# Fitting a nanobody to a Micromonospora nuclease-family protein

This site on a PD-(D/E)XK nuclease superfamily protein from Micromonospora mixes charged side chains, nonpolar patches and exposed backbone. A binder has to cover the greasy parts while compensating polar groups for the water they lose.

Target sequence: MVTALAVLSHPQVASKADERLLEALLLAGLRCIPGLADALFRCGPDVAFDLGQRGRQADIVGTRAGQIVIECEVKIRSRLNSQQDDDTQLDKYASHAPAEAQLFLLTTQAHHAKLSAYLAHVRSLDRWSLLWLPDVYTAIEKSAGRIAPGDGSAERLACALARLR

Starting nanobody: QVQLQESGGGLVQAGGSLRLSCAASGRTDGIDDMAWFRQTPGKEREFVAAIYFKQDVALYADSVKGRLTISRGNAKNTVSLQMNVLKPDDTAVYYCAARVWEGQRIVRYWGQGTQVTVSS

Predicted starting complex, target first:
């Protein structure tokens, strides 16, 4: 059975998904699926994930030993709210993020042209690495193959979430 | 360890064209993206264009969109910057850069730069 996160990450589904739902499912997967965070962010172990502080941080924040090491923004519908100013949302997040933090923009190939036009205004663009939503799907499939129903409450939760549609 | 070698700089009249090239050598397996930056004397280095290798996405600074094109070169681990309708304001040292995954860290490498001079 394909998990809800794997389904929402699939290229044909992702272009229609609610961004907030995808953020929540991704956060749950990052917390509960061993190896998923490293597969996506190459961050190694012992990173705790949470929602970013509204207006200051990207959608998902990862910390190690109390320090922010990852911020991930989800843009699958090109909801880019900067109207006429030069101070884009991504620039605000980069200005608040520690210099050593790795910044990721998760998006879809279907929005390539719109994304390029938006990113033309981002002054901090060189801080941001890209992730494609299909790569999330692939990472979940690889990581989900290591999760079986059994003992361990975090792994049972991740398995249950992975089975949702 | 990655080394970057730029080529193709030079003098050109306003309205003219140049093609810059950058070749990456060494441990290139983990290249995330390659990019062009430029710098004029007394100013900070500014982003020009990047191409993300896995995603095959090219991104541009607003100041150069429509005139400059970054692309993958024919040789492995090369990128080109086609520069058209050049203006005197495009005069700068152009630097190639690459971000490379080395284990659990991303590392930025720079080339030595190539001069582009646009005369009016």
């Amino acid at each position: 059975m394909v998990t809800a996160l794997a389904v929402l990450s699939h290229p044909q589904v992702a272009s229609k998904a609610d961004e907030r739902l995808l953020e929540a499912l991704l956060l749950a997967g990052l917390r509960c699926i061993p190896g998923l965070a490293d597969a996506l962010f190459r961050c190694g172990p012992d990173v705790a994930f949470d929602l970013g502080q509204r207006g200051r941080q990207a959608d998902i924040v990862g910390t190690r030993a109390g320090q922010i090491v990852i911020e991930c923004e989800v843009k699958i519908r090109s909801r880019l709210n900067s109207q006429q100013d030069d101070d884009t949302q991504l620039d605000k997040y980069a200005s608040h993020a520690p210099a050593e933090a790795q910044l990721f923009l998760l998006t879809t190939q279907a929005h390539h042209a719109k994304l390029s036009a938006y990113l033309a205004h981002v002054r901090s663009l060189d801080r941001w690495s890209l992730l494609w939503l299909p790569d999330v799907y692939t990472a979940i499939e690889k990581s989900a193959g290591r999760i079986a129903p059994g003992d361990g409450s975090a792994e049972r939760l991740a398995c249950a979430l992975a089975r949702l549609r | 360890q990655v080394q970057l070698q730029e080529s193709g700089g030079g003098l050109v009249q306003a309205g003219g064209s140049l093609r810059l090239s950058c070749a990456a050598s060494g441990r290139t397996d983990g290249i995330d993206d390659m990019a062009w930056f430029r710098q004029t004397p007394g100013k900070e280095r500014e982003f020009v264009a990047a191409i993300y290798f896995k995603q095959d996405v090219a991104l541009y600074a607003d100041s150069v969109k429509g005139r400059l094109t970054i692309s993958r070169g024919n040789a492995k681990n090369t990128v080109s910057l086609q520069m058209n309708v050049l203006k005197p304001d495009d005069t700068a040292v152009y630097y190639c850069a690459a971000r490379v995954w080395e284990g659990q860290r991303i590392v930025r490498y720079w080339g030595q730069g190539t001069q582009v001079t646009v005369s009016s």

All structures and binding outcomes here come from computation, not experiment. Numbering is sequential along each chain, with no antibody scheme. Mutations are always in the binder, and target residues are marked as such.

## CDR3 and the target's loops

Round 1 makes I106L and R108Y. I106 only grazes target Q102 and S129, while R108 forms a salt bridge with target D126 and hydrogen-bonds to its backbone. The pair is predicted to weaken binding greatly. No reliable pose emerges, though losing arginine's charge may contribute.

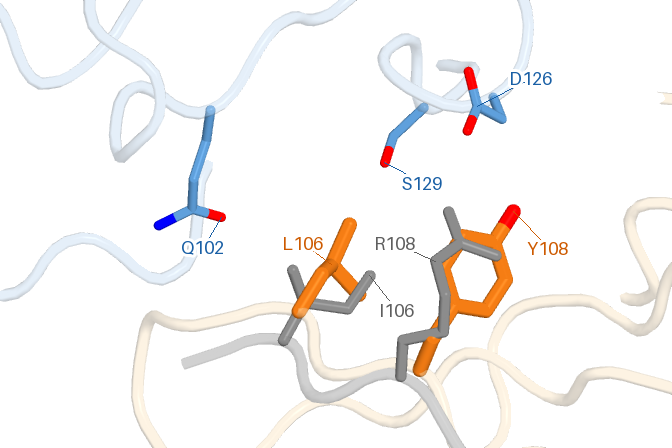
R108Y and I106L overlaid on the earlier pose near target Q102, D126 and S129, with old side chains gray, new ones orange and target residues blue. Throughout, dashed lines are the polar contacts of just the one model drawn; the text follows the consensus of the predictions, so the two can differ.

Round 2 makes G30D and Q104Y. G30, in CDR1, has no steady partner, and Q104 lies against target loop residues R42, C43 and G44. The variant comes out ahead in the prediction and becomes the running best. D30 forms a salt bridge with target R42, and Y104 covers target C43, G44 and P45. The charge pair, the broad ring or both could be responsible.

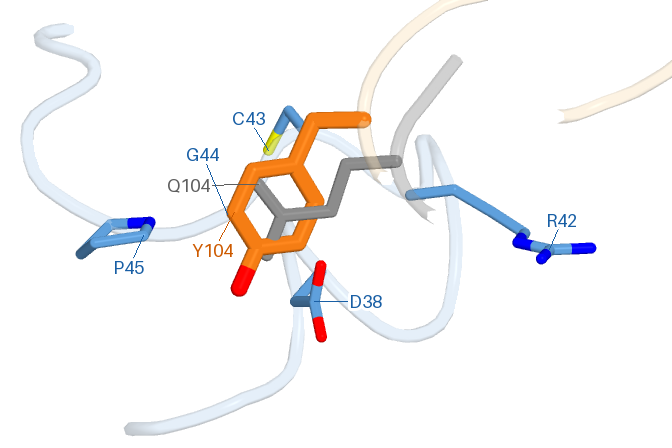
Q104Y beside target R42, C43, G44 and P45.

## The target strand from S129 to W132, and its flanks

Round 3 makes Q55I and R99W. Q55, in CDR2, touches target L130 and W132 and hydrogen-bonds to the former's backbone; R99, in CDR3, bonds to the backbone of target D126 and W128. This design falls far behind in the prediction and cannot be placed with confidence. Plausibly, neither replacement can reproduce those bonds.

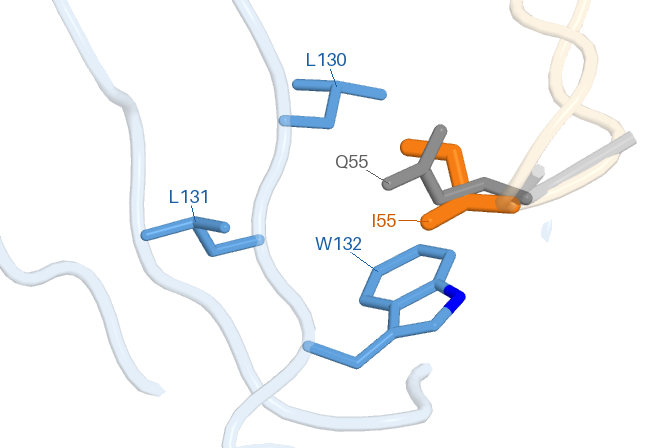
Q55I overlaid on the earlier pose near target L130, L131 and W132.

Round 4 combines D32Y, Q55R and I106Q. D32 brushes target S129, Q55 holds target L130 and W132, and I106 rests on target Q102. Together they are predicted to strengthen binding, and all are carried forward. Y32 lies on target S129 and takes over bonding to the target's L130 backbone. R55 stays against target W132 and pairs with target D135, while Q106 hydrogen-bonds to target S129. These gains apparently outweigh the loss of R108's salt bridge.

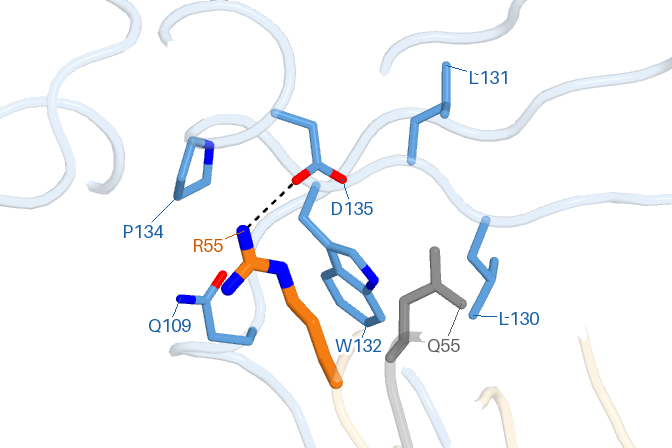
Q55R beside target L130, W132 and D135.

Round 5 applies D30G and Y32D, replacing the partners of target R42 and of target S129 and L130. Binding is predicted to weaken sharply. Neither restored residue keeps a steady contact, and binder K54 loses its salt bridge to target D135, suggesting that CDR1 helps seat the neighboring loop.

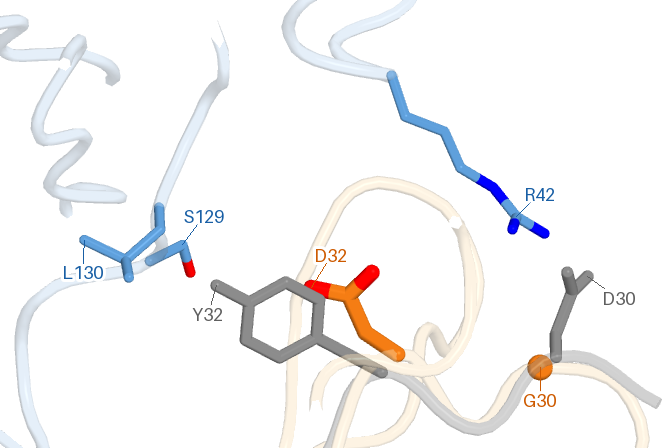
Y32D and D30G near target R42, S129 and L130.

Round 6 makes D30L and Y104D, where D30 pairs with target R42 and Y104 covers the adjoining loop. The result comes out behind in the prediction. L30 hardly reaches target R42, while D104 touches target C43 and pairs with target R64. The new salt bridge seemingly cannot repay the lost one and the reduced packing.

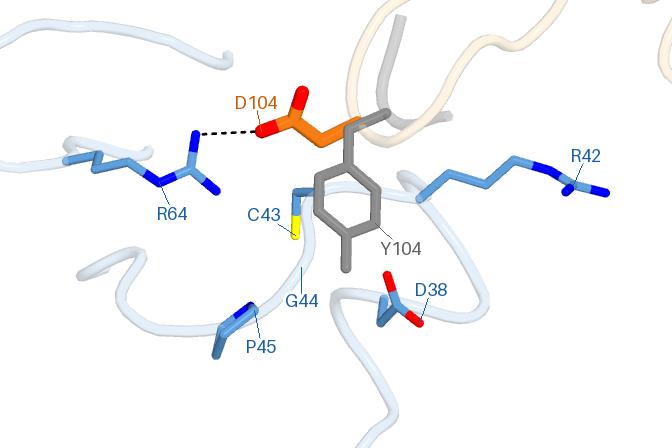
Y104D near target C43, G44, P45 and R64.

## CDR2 and its neighbors

Round 7 makes Y32F, Y52F and L59E. Y32 bonds to the backbone of target L130, Y52 leans on that residue, and L59 contacts target S116, L119 and L125. The set is predicted to weaken binding. Both phenylalanines keep their packing, but F32 lacks the hydrogen bond, and E59 shifts to target H112. Removing the hydroxyl at 32 and charging a nonpolar contact are both plausible costs.

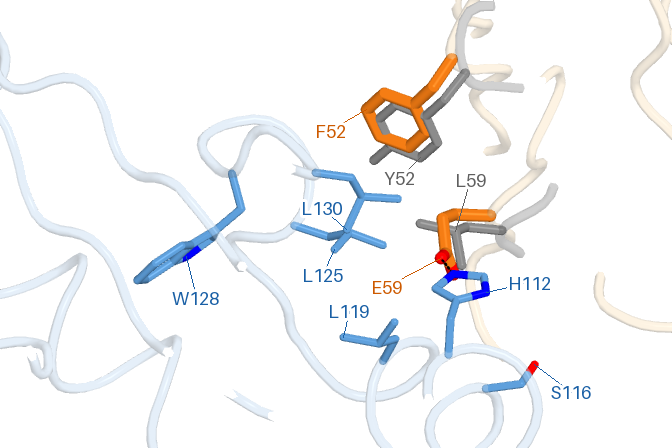
L59E and Y52F among target H112, S116, L119, L125 and L130.

Round 8 makes R55K and R105I. R55 engages target W132 and D135, whereas R105 just skims target Q102. The variant comes out behind in the prediction. K55 keeps the packing and salt bridge, I105 remains marginal, and binder K54 loses packing against target D135. Such similar contacts leave the result largely unexplained.

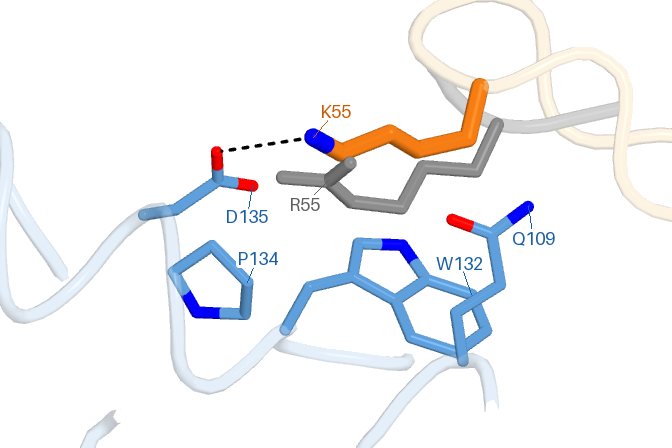
R55K beside target W132 and D135.

Round 9 combines Y52S, R99H and R105T. Y52 rests on target L130, R99 bonds to the target backbone at D126 and W128, and R105 grazes target Q102. Predicted binding weakens greatly, with no dependable pose. Histidine may be too short to replace arginine, although its effect is not isolated.

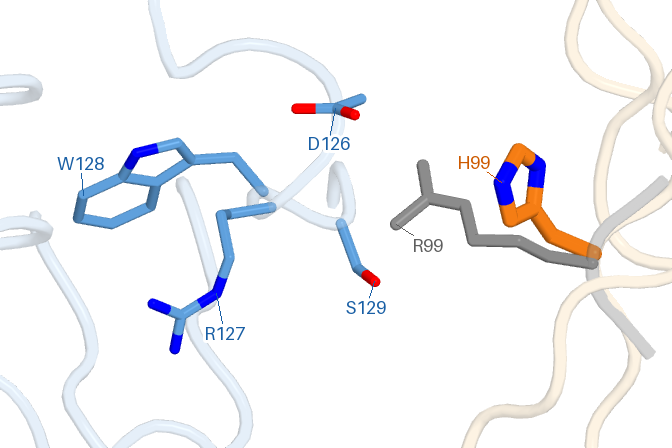
R99H overlaid on the earlier pose near target D126, W128 and S129.

Round 10 makes L59H and R99E, changing the leucine against target S116, L119 and L125 and the same backbone-binding arginine. The design lands far behind in the prediction, and its placement is uncertain. Glutamate cannot ordinarily donate hydrogen bonds to carbonyls, and histidine may suit the leucine patch poorly.

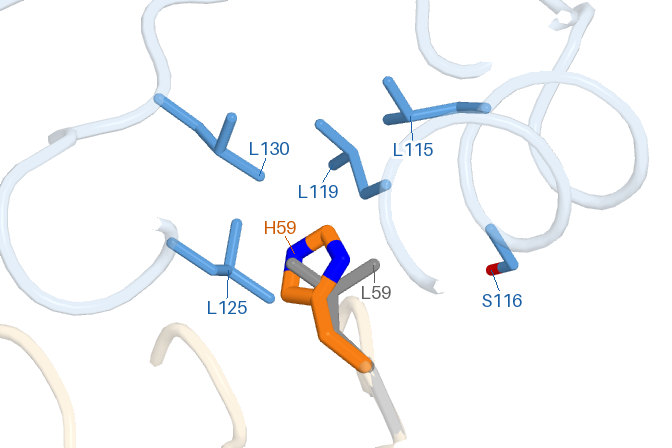
L59H overlaid on the earlier pose near target S116, L119 and L125.

## Around target W132 and R42

Round 11 makes Y52V and W101Y. Y52 contacts target L130, and W101 lies against target R42 and F104. The pair is predicted to strengthen binding greatly and becomes the running best. V52 now meets target W132, while Y101 keeps target R42. Binder L59 trades target S116 and L119 for L130, and binder framework residue D62 gains a backbone-to-backbone hydrogen bond with target A120. Smaller side chains may let the nanobody settle differently, but neither mutation can claim the credit alone.

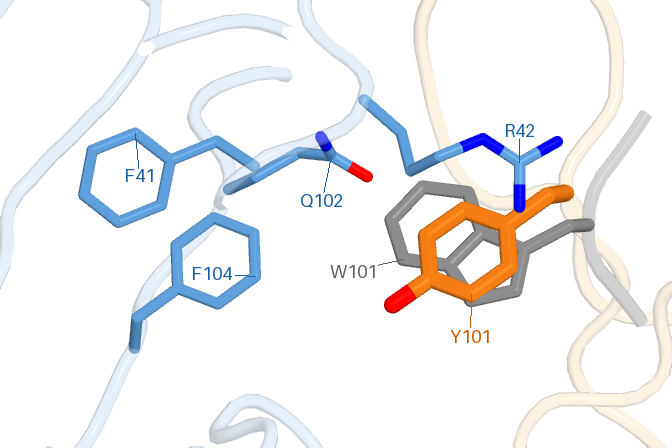
W101Y among target F41, R42, Q102 and F104.

Round 12 makes R55Q and Q106L. R55 holds target W132 and D135, and Q106 hydrogen-bonds with target Q102 and S129. This variant comes out far behind in the prediction. Q55 moves to target A110 and H111, and L106 makes only glancing contact. The lost salt bridge and hydrogen bonds are likely causes.

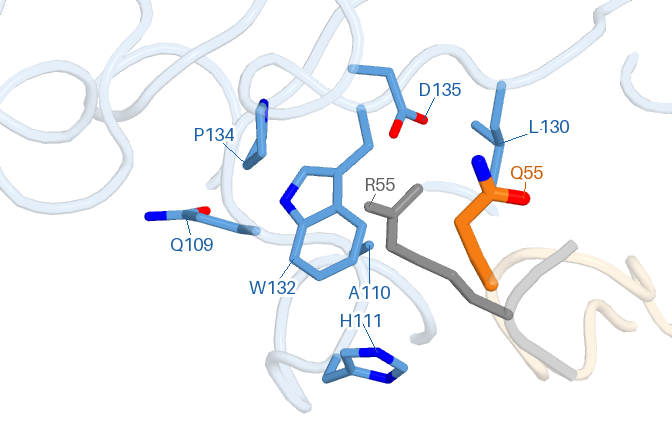
R55Q near target A110, H111, W132 and D135.

Round 13 combines R55Y, Y104F and R108S. R55 engages target W132 and D135, Y104 covers target C43 through P45, and R108 bonds to the target's D126 backbone. Binding is predicted to weaken. Y55 spreads along the strand and hydrogen-bonds to target W132 and D135, F104 keeps the loop contacts, and S108 has no steady partner. The added contacts may not make up for removing positive charges near target aspartates.

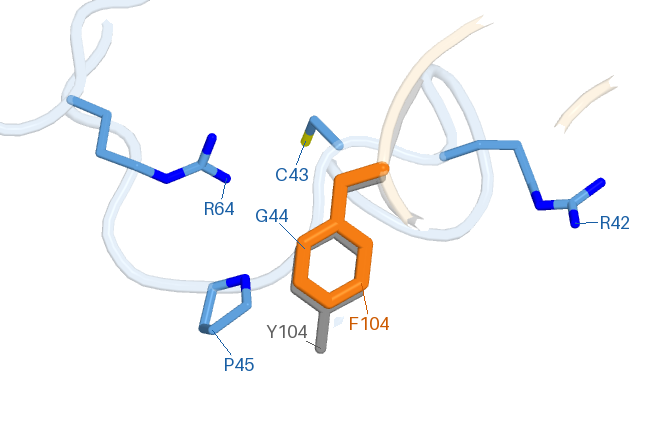
Y104F beside target C43, G44 and P45.

## Where CDR1 and CDR3 meet the target

Round 14 makes Y32L, V57S and Y101W. Y32 engages target S129 and L130, V57 touches target W132, and Y101 rests on target R42. The design falls far behind in the prediction. S57 keeps its contact and W101 adds target Q102 and F104, but L32 loses the strand hydrogen bond and R99 loses its bond to target D126. Those backbone bonds may matter more than extra bulk.

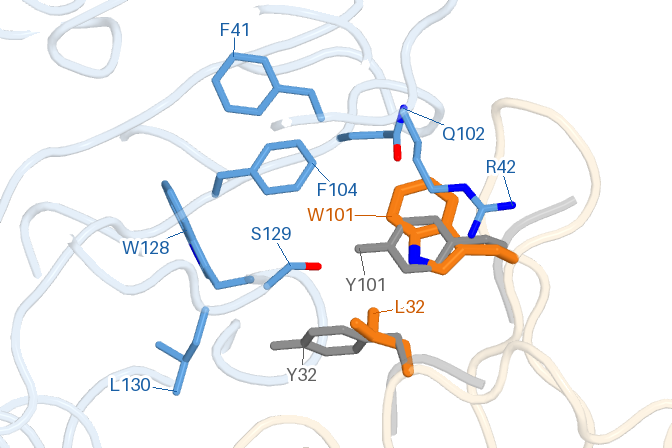
Y101W and Y32L near target R42, F104, S129 and L130.

Round 15 makes D30T and Y101V, changing both the charge partner of target R42 and the ring against it. The pair is predicted to weaken binding severely, leaving no trustworthy pose. Short, neutral side chains probably offer that arginine too little.

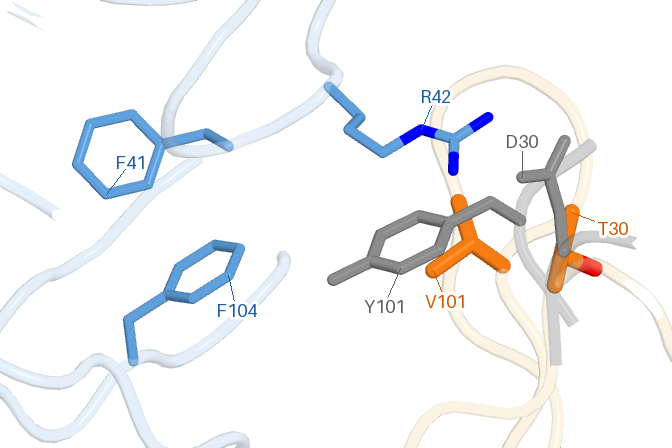
Y101V and D30T overlaid on the earlier pose near target F41, R42 and F104.

Round 16 combines Y32W, R99K and Y104N. Y32 bonds to target L130, R99 to target D126, W128 and S129, and Y104 covers target C43 through P45. The variant comes out far behind in the prediction. W32 contacts the strand without the hydrogen bond, K99 misses target W128, and N104 gives up target G44 and P45. Lysine's single amino group apparently cannot span what arginine does, though every loss could contribute.

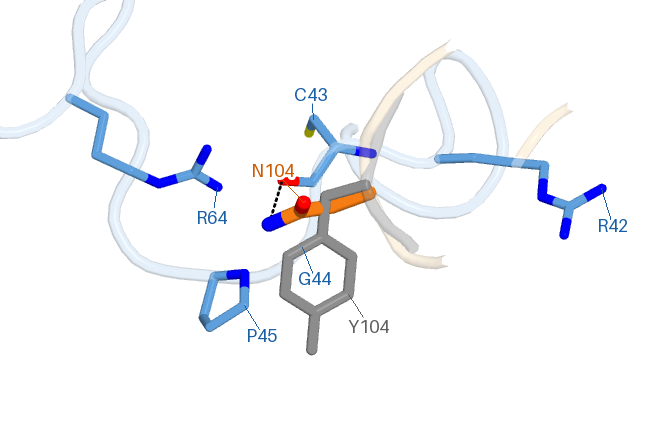
Y104N beside target C43, G44 and P45.

Round 17 makes D30G, R55Q and Y104R. D30 and R55 pair with target R42 and D135 respectively, and Y104 lies on the target loop. Predicted binding weakens greatly, and no clear pose results. Both charge pairs are removed, and R104 may be repelled by target R42 and R64.

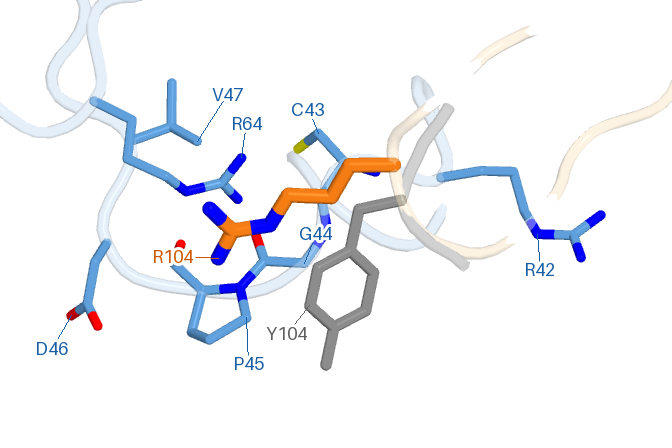
Y104R overlaid on the earlier pose near target R42, C43, P45 and R64.

Round 18 makes Y101D and R105Q, whose old side chains rest on target R42 and Q102 respectively. The design ends far behind in the prediction, without a reliable pose to explain why. One inference is that an opposite charge near target R42 cannot substitute for a ring at 101.

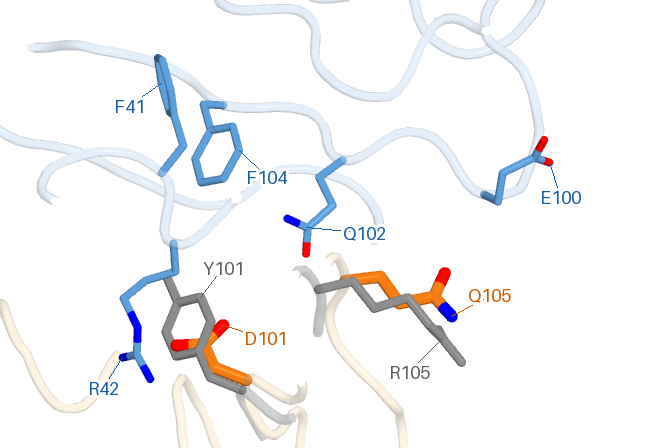
Y101D and R105Q overlaid on the earlier pose near target R42, Q102 and F104.

## The whole interface

The overall best is the round 11 design, which carries G30D, D32Y, Y52V, Q55R, W101Y, Q104Y and I106Q. It comes out far ahead of the start in the prediction, with a confidently modelled interface.

Final nanobody: QVQLQESGGGLVQAGGSLRLSCAASGRTDDIYDMAWFRQTPGKEREFVAAIVFKRDVALYADSVKGRLTISRGNAKNTVSLQMNVLKPDDTAVYYCAARVYEGYRQVRYWGQGTQVTVSS

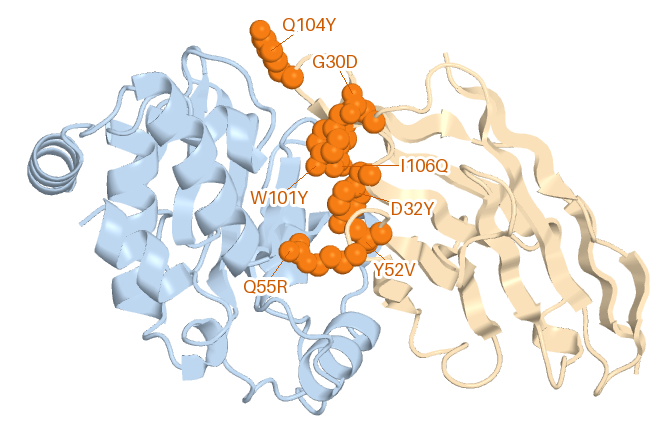
The final complex, with the target pale blue, the binder pale orange and side chains that differ from the start as orange spheres.

Because mutations come in groups, preferences at single positions remain inferences. Along the target's D126 to L130 stretch, the predictions favor hydrogen-bonding side chains: binder Y32, R99, Q106 and R108. On either side they favor complementary charges, with D30 facing target R42, and K54 and R55 facing target D135.

For packing, they favor tyrosines at 101 and 104 against the target's R42 to P45 loop, compact valines at 52 and 57 against target W132, and nonpolar F47 and L59 against target L125. They disfavor designs that replace R99, strip the charge pairs, lose the tyrosine hydroxyl at 32, or put charged or polar groups in place of the leucine at 59 or the rings at 101 and 104.